The binder, a nanobody, covered a surface of bacterial ribosomal protein uL10 formed by two helices, a strand and the adjoining loops. Charged side chains flanked a stretch of nonpolar residues and exposed backbone.

Target sequence: MLLTRENKTQKIEELTKLFSSSGAVVVSNYSKLSATEITDLRKQLNGQGIKLVVAKNSLVKIVLEKLARSMPEGILDQPIAIAFGADEVETSKILYEFSKANENLKILGGIVNSENTNAAQIKALALLPGRDELYAKVVGSIAAPISGFVNVVGGNLRGLVSVLGQYQSKIK

Starting binder: QVQLVESGGGLVQAGGSLRLSCAASGFTFDIAYMYWYRQAPGKEREWVAAINFNGGSTEYADSVKGRFTISRDNAKNTVYLQMNSLKPEDTAVYYCYVLELFDYWGQGTQVTVSA

The predicted pose of the binder on its target:
């Protein structure tokens, strides 16, 4: 046992708090990153209030079981770093942009708004406009209700694309 | 709780050598990246060396490359910094640091290099 029973309990409590209070949890394999690369990633994330942690996978499994949650198969069978953020778009953008610049970071997936999310969905979130950028675009050019657009961005990307396509075909 | 305890500092003549140790506890050592930093009087803390979780990759600041060697022993939960060809400019408090759930720093060990 590398941890005492008391230390293990404290780690579980802290991880449980992070998982419970975060709107976005993004999991990446960090094992090929150099020490300076992971430090740079952590600094970028901390600048936006996003916490990056490295924890033993057995502790993460205990925390997920305690919260009655799971992760996709295979994620917890490799070395992982976990980013905990409030905003799913902002969190996904920083990790995705880092992974584009550095092939040694591999995004594995996560939990967004209490739902399991795969790596492709994290990429899709990273490509969305930020909240401020989205508000500026909607206010400056109104062709659909603002509330409908905001609700769909949080849920069904395929549905949004279909609605916009139908709207465009109706406009002449 | 995480503990990082540095040892092996002291007074040494320029050109001499010292070996620093950092004994670690309270976290899973074999998944953690380990770092040495130093802080000279009146200066900001600066990075010196780093080692990945299994020792397969090491990195050094340009000012110490070729003179310092970082290593780790995961069976003993210990990180080492072998400092050779010491210069007066290497005089500083040396800190062990780990990236884990939170930022954890050791208490530091003083290294003084006399001319």
């Amino acid at each position: 046992m590398l941890l005492t029973r008391e230390n293990k309990t404290q780690k579980i409590e802290e991880l449980t708090k992070l998982f419970s209070s975060s709107g976005a949890v993004v999991v990446s394999n960090y094992s090929k990153l150099s020490a300076t690369e992971i430090t740079d990633l952590r600094k970028q994330l901390n600048g936006q209030g996003i916490k990056l942690v490295v924890a033993k996978n057995s502790l993460v499994k205990i925390v997920l079981e305690k919260l009655a949650r799971s992760m996709p198969e295979g994620i917890l069978d490799q070395p992982i770093a976990i980013a905990f953020g409030a905003d799913e778009v902002e969190t996904s953008k920083i990790l995705y942009e880092f992974s584009k610049a550095n092939e040694n970071l591999k995004i594995l997936g996560g939990i967004v708004n209490s739902e399991n999310t795969n790596a492709a969905q994290i990429k899709a979130l990273a490509l969305l406009p930020g909240r401020d950028e989205l508000y500026a675009k909607v206010v400056g050019s109104i062709a659909a209700p603002i509330s409908g657009f905001v609700n769909v961005v949080g849920g069904n990307l395929r549905g949004l694309v279909s609605v916009l396509g139908q709207y465009q075909s109706k406009i002449k | 709780q995480v503990q990082l305890v540095e040892s092996g500092g002291g007074l040494v003549q320029a050109g001499g050598s010292l070996r620093l140790s950092c004994a670690a506890s309270g976290f899973t050592f074999d998944i953690a990246y380990m770092y040495w930093y130093r802080q000279a009087p009146g200066k900001e803390r600066e990075w010196v060396a780093a080692i990945n979780f299994n020792g397969g990759s090491t990195e050094y600041a340009d000012s110490v490359k070729g003179r310092f060697t970082i290593s780790r022993d995961n069976a003993k939960n210990t990180v080492y910094l072998q400092m050779n060809s010491l210069k007066p400019e290497d005089t500083a408090v040396y800190y062990c640091y780990v990236l884990e759930l939170f930022d954890y720093w050791g208490q530091g060990t003083q290294v003084t290099v006399s001319a």

All structures and outcomes described here were computed, and none was measured. Numbering runs sequentially along each chain rather than following an antibody scheme. Every mutation was made in the binder, and each mutant was compared with the reference, the best design up to that point.

## Mutant 1: L101V/F102L

In CDR3, L101 packed against target E14 and V53 and hydrogen-bonded through its backbone to K51, while F102 lay against target E14 and K51. The mutant scored below the reference. It could not be placed confidently on the target, possibly because the smaller side chains covered too little of the helix and strand.

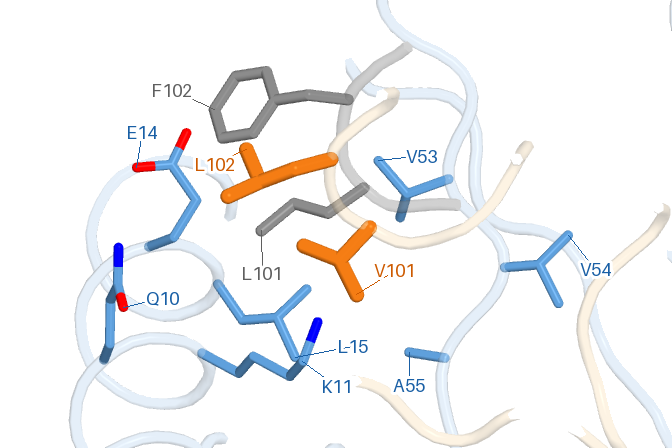
L101V/F102L near target E14, L15 and V53, with old side chains in gray, new ones in orange and target residues in blue. Here and below, any dashes link polar atoms that lie close in one sampled model; the text counts only contacts that most of the models share.

## Mutant 2: I31F/L101D

I31 in CDR1 rested on target V54, A55 and K56, with a backbone hydrogen bond to Y30; L101 touched target E14, K51 and V53. The pair was predicted to be severely damaging, and no reliable complex emerged. Phenylalanine may have been too bulky, or aspartate ill suited to acidic E14 and nonpolar V53.

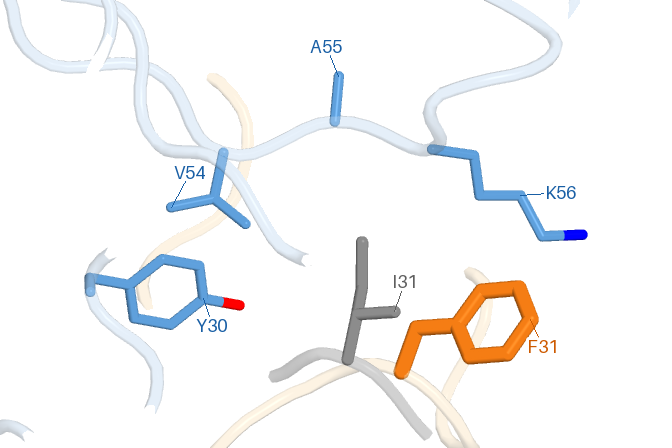
I31F beside target Y30, V54, A55 and K56.

## Mutant 3: F102L/Y104R

F102 contacted target E14 and K51, whereas Y104, also in CDR3, only grazed target K11. These mutations were predicted to be tolerated, scoring about level with the reference, which was retained. L102 still touched target E14, and R104 had no consistent partner. Neither ring seemed essential, pointing to L101V as the likelier liability in mutant 1.

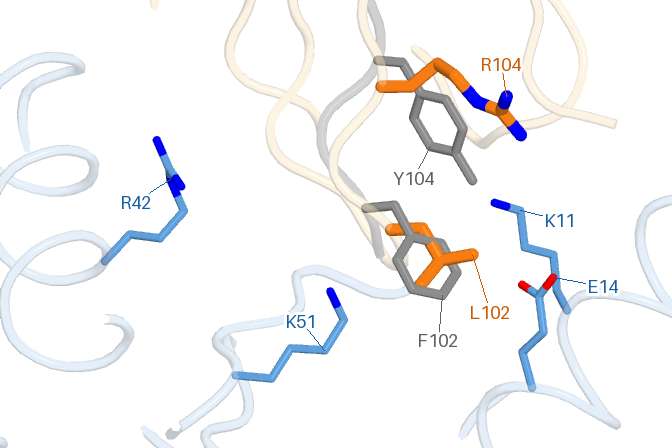
F102L/Y104R with target K11, E14, R42 and K51.

## Mutant 4: I31Y/D103W

I31 sat against target Y30 and V54 to K56, and D103 in CDR3 formed a salt bridge with target R42. This mutant underperformed heavily in silico, and its placement was uncertain. A ring at position 31 may again have caused crowding, although removing the charge opposite R42 could equally explain the result.

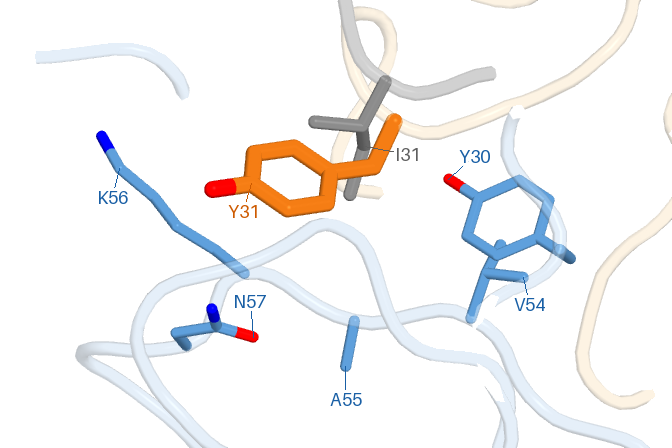
I31Y beside target Y30 and V54 to N57.

## Mutant 5: Y33K/E59L

Y33 in CDR1 packed on target Y30, S34, A35 and I38 and hydrogen-bonded to the backbone of Y30 and L33. E59 in CDR2 made hydrogen bonds to target S34, A35 and T36. The mutant scored far below the reference, without a dependable binding mode. Lysine probably replaced the ring poorly, and leucine's side chain cannot accept hydrogen bonds from the start of the target helix.

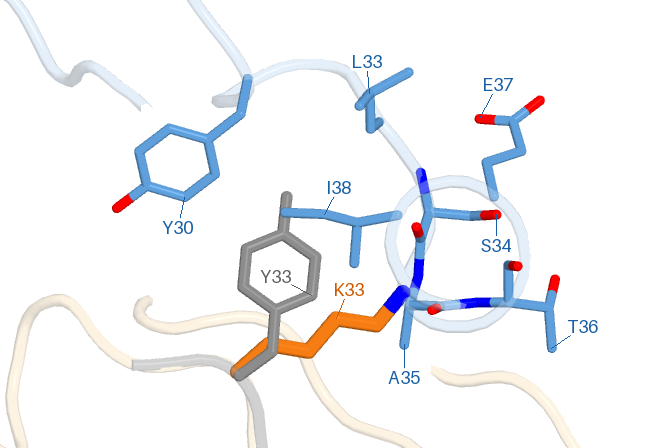
Y33K, laid onto the earlier design's pose, with target Y30 and L33 to I38.

## Mutant 6: T28D/L99M

T28 in CDR1 leaned on target K56, and L99 in CDR3 on target R42. The combination was predicted to be advantageous and became the reference. D28 formed a salt bridge with target K11 and packed on L3 and K56, while binder D30 gained a salt bridge with target K56. M99 kept its contact with target R42 and also reached L52. Both charge pairing and methionine's longer reach may have contributed.

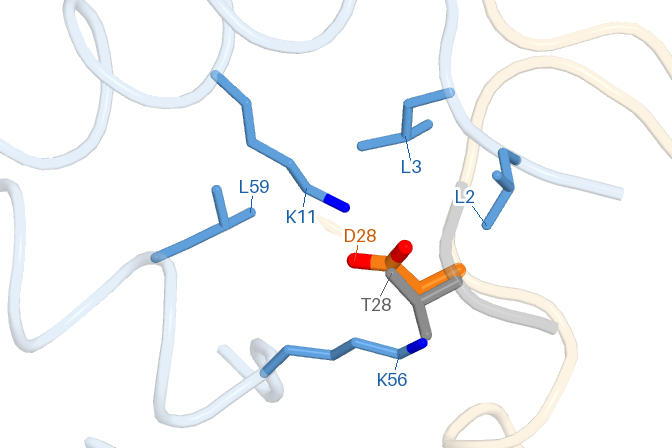
T28D with target L3, K11 and K56.

## Mutant 7: G26P/L101R

G26 in CDR1 brushed target L3 and N7; L101 now packed on target K11, E14 and V53. In silico, the mutant underperformed by a wide margin, yielding no trustworthy complex. Arginine would bring a positive charge near K11 and nonpolar V53, while proline could have distorted CDR1.

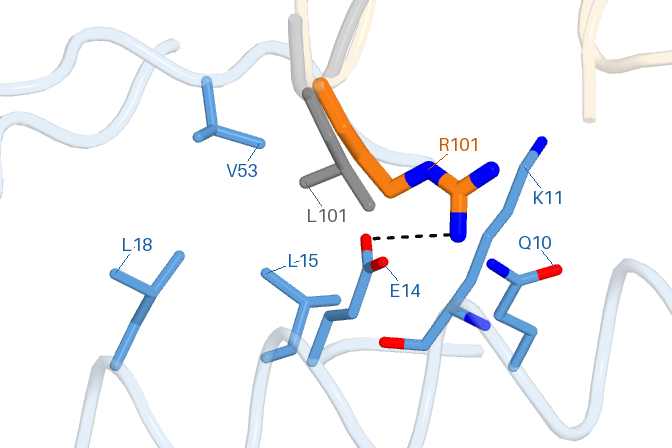
L101R with target K11, E14, L15 and V53.

## Mutant 8: Y35N/S57D

Y35 in CDR1 packed on target A35 and hydrogen-bonded to its backbone and to T39. S57 in CDR2 made only glancing contact with target S34. The mutations were predicted to be highly damaging, leaving the binder's position unresolved. Asparagine was probably too short to stand in for tyrosine, though the added charge at position 57 may also have mattered.

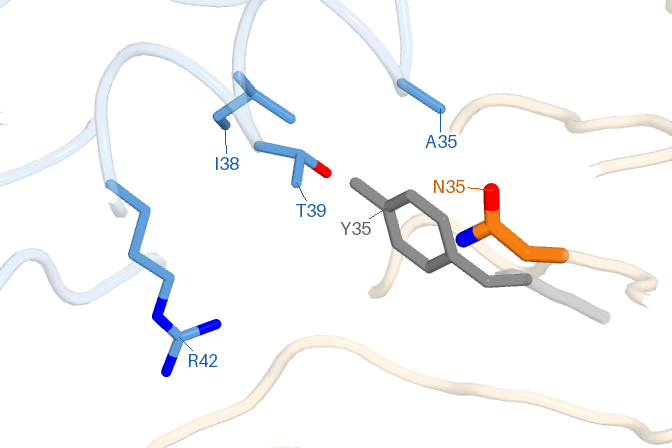
Y35N with target A35, I38, T39 and R42.

## Mutant 9: G26A/Y33R

G26 lay at the edge of the interface near target L3 and N7, and Y33 nestled among target Y30, L33, S34, A35 and I38. The result scored far below the reference, with no convincing pose. As with lysine, a flexible cation at position 33 probably suited this largely nonpolar site poorly, but G26A could not be excluded as a cause.

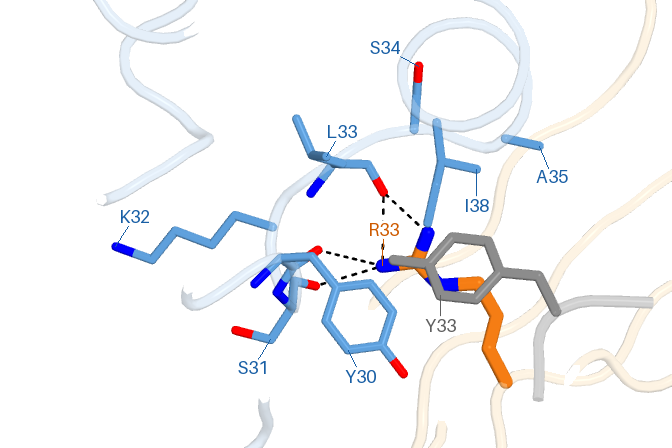
Y33R with target Y30 to A35 and I38.

## Mutant 10: Y33L/M99Q

Y33 both packed on and hydrogen-bonded to the target loop around Y30, while M99 touched target R42 and L52. The mutant markedly underperformed the reference in silico. Binder L33 still contacted target Y30, A35 and I38, but lost S34 and the hydrogen bonds. Q99 hydrogen-bonded to target R42 but no longer reached L52. Binder Y35 lost its contacts with target A35, although binder E59 gained packing there. Nonpolar character alone may have been insufficient at position 33, or glutamine too polar at 99.

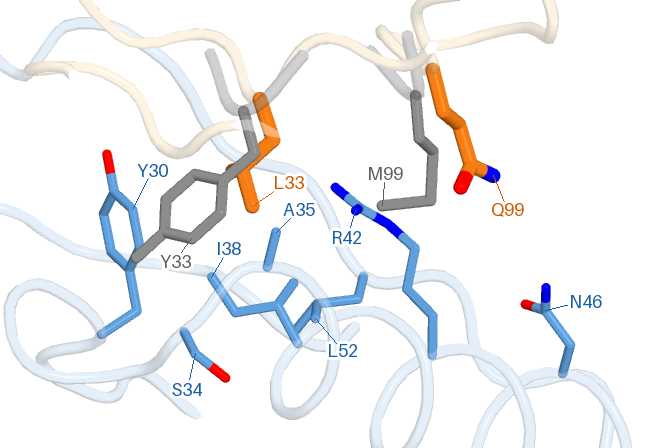
Y33L/M99Q with target Y30, A35, I38, R42 and L52.

## Mutant 11: A50F/F102W

A50 in CDR2 lay just within reach of target A35, and F102 now only skimmed target E14 and K51. Enlarging both was predicted to be very damaging, and no confident complex was obtained. Such light contacts did not explain the result, although there may have been too little room for the larger side chains.

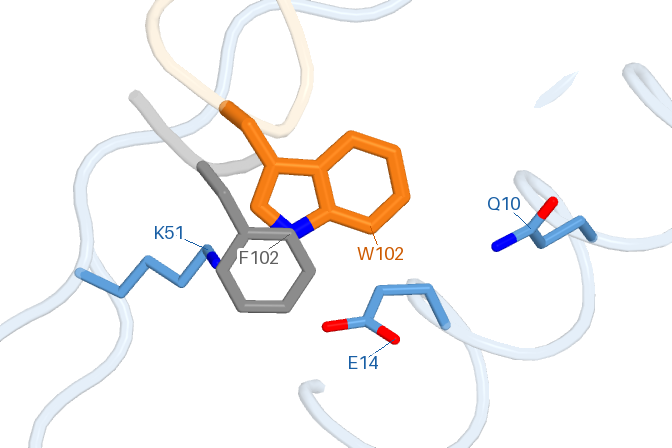
F102W with target Q10, E14 and K51.

## Mutant 12: M34A/L101F

M34 in CDR1 had no persistent target contact; L101 packed on target K11, E14 and V53, with a backbone hydrogen bond to K51. This mutant scored far above the reference and replaced it.

Binder A34 likewise had no steady partner. F101 kept the earlier packing, extended it to target L15 and A55, and formed a backbone-to-backbone hydrogen bond with V54. Binder S57, M99 and F102 gained packing on target S34, I38 and Q10, respectively, while binder Q1 lost a hydrogen bond to target N7. The ring probably filled the space between helix and strand better than leucine, consistent with the poor showing of mutants carrying valine, aspartate or arginine there. An indirect contribution from M34A remained possible.

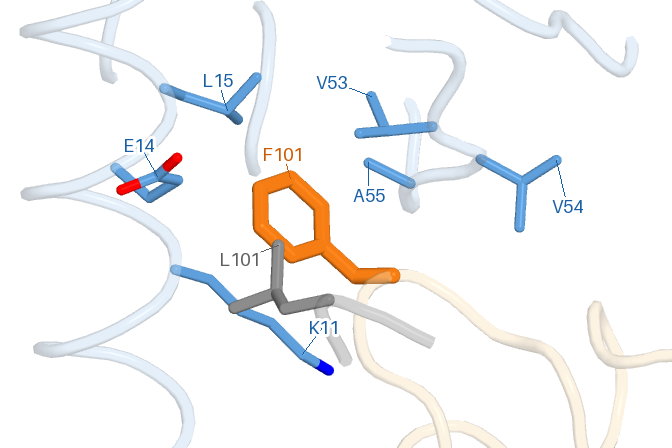
L101F, with the old binder laid onto the new pose, among target K11, E14, L15 and V53 to A55.

## Mutant 13: F53L/E59D

In CDR2, F53 packed on target Y30 and S31, and E59 hydrogen-bonded to target S34, A35 and T36. The mutant scored on a par with the reference, which stayed in place. L53 preserved the packing, whereas the shorter D59 kept only a hydrogen bond to target T36. The full network around position 59 thus appeared dispensable, at least with a carboxylate still present.

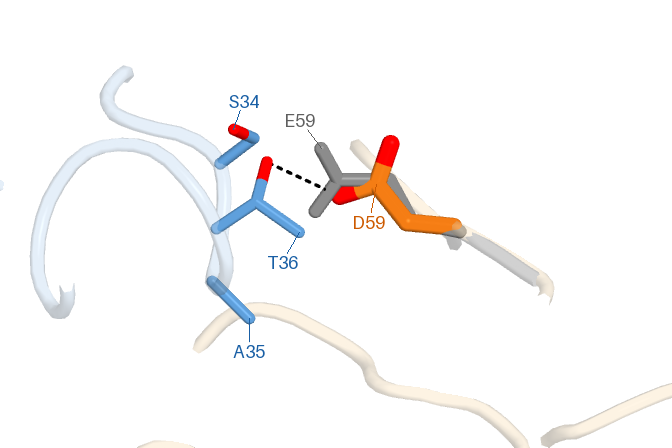
E59D with target S34, A35 and T36.

## Mutant 14: D28E/Y35D

D28 paired with target K11 and packed on K56; Y35 engaged target A35 and T39. These mutations were predicted to be strongly damaging. E28 remained against target K56 but lost the salt bridge, and D35 scarcely reached target A35. Binder W47 also lost contact with target T36, and binder F101 with target A55. A short polar residue at position 35 may again have undermined the interface, although the lost salt bridge offered another explanation.

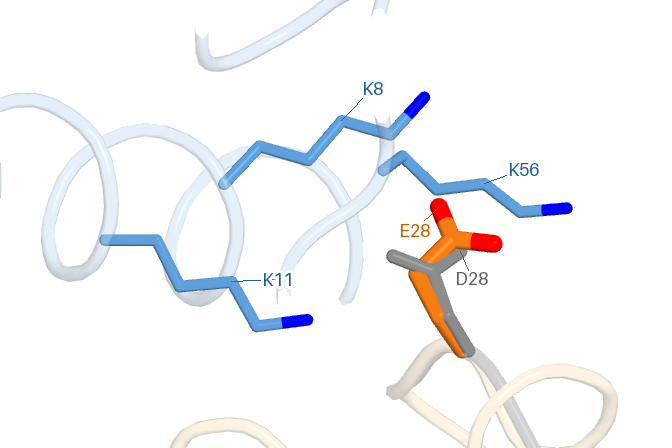
D28E with target K8, K11 and K56.

## Mutant 15: Y33F/I51V

Y33 packed on target Y30, L33, S34, A35 and I38, with hydrogen bonds to the Y30 and L33 backbone. I51 in CDR2 made only marginal contact with target A35. The mutant outperformed the reference in silico and was carried forward. F33 gave up the hydrogen bonds and the contact with target L33 but kept the other packing. V51 remained marginal, and binder Y97 gained a hydrogen bond to target R42. Alongside the lysine, arginine and leucine mutants, this suggested that the ring mattered more than its hydroxyl, though neither mutation was tested alone.

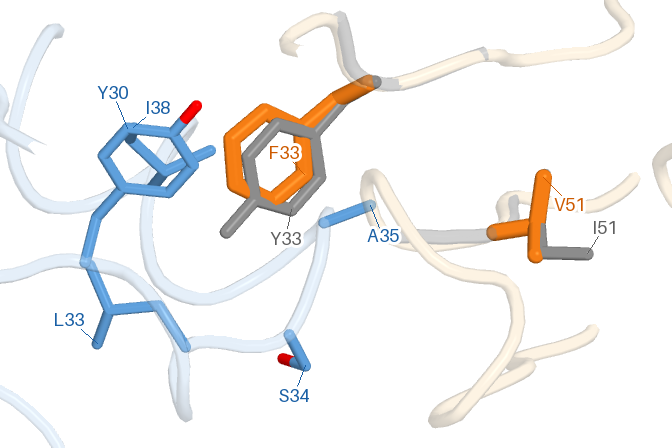
Y33F/I51V with target Y30, L33, S34, A35 and I38.

## The design and its target

The best design carried T28D/Y33F/M34A/I51V/L99M/L101F. It scored far above the starting binder and had a confidently predicted interface.

Final binder: QVQLVESGGGLVQAGGSLRLSCAASGFDFDIAFAYWYRQAPGKEREWVAAVNFNGGSTEYADSVKGRFTISRDNAKNTVYLQMNSLKPEDTAVYYCYVMEFFDYWGQGTQVTVSA

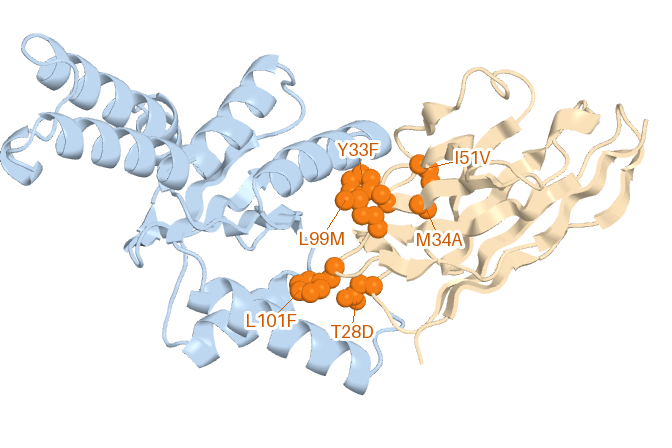
The whole final complex, with the target in pale blue, the binder in pale orange and side chains that differ from the start as orange spheres.

Because mutations came in pairs, preferences at single positions remained inferences. The predictions favored aromatic side chains at binder position 101, against target L15, V53 and A55; at 33, against target Y30 and I38; and at 35, where tyrosine also hydrogen-bonded to target A35 and T39. They favored aliphatic packing by I31 on target V54 to K56 and by M99 on target I38 and R42. Around this core, acidic binder residues matched the target's positive charges: D28 and E100 with K11, D30 with K56, and D103 with R42.

Binder positions 53, 59, 102 and 104 accepted the substitutions in mutants 3 and 13. The predictions argued against charged or smaller aliphatic residues at 33 and 101, short polar residues at 35, rings at 31, and added bulk at 50 and 102 together.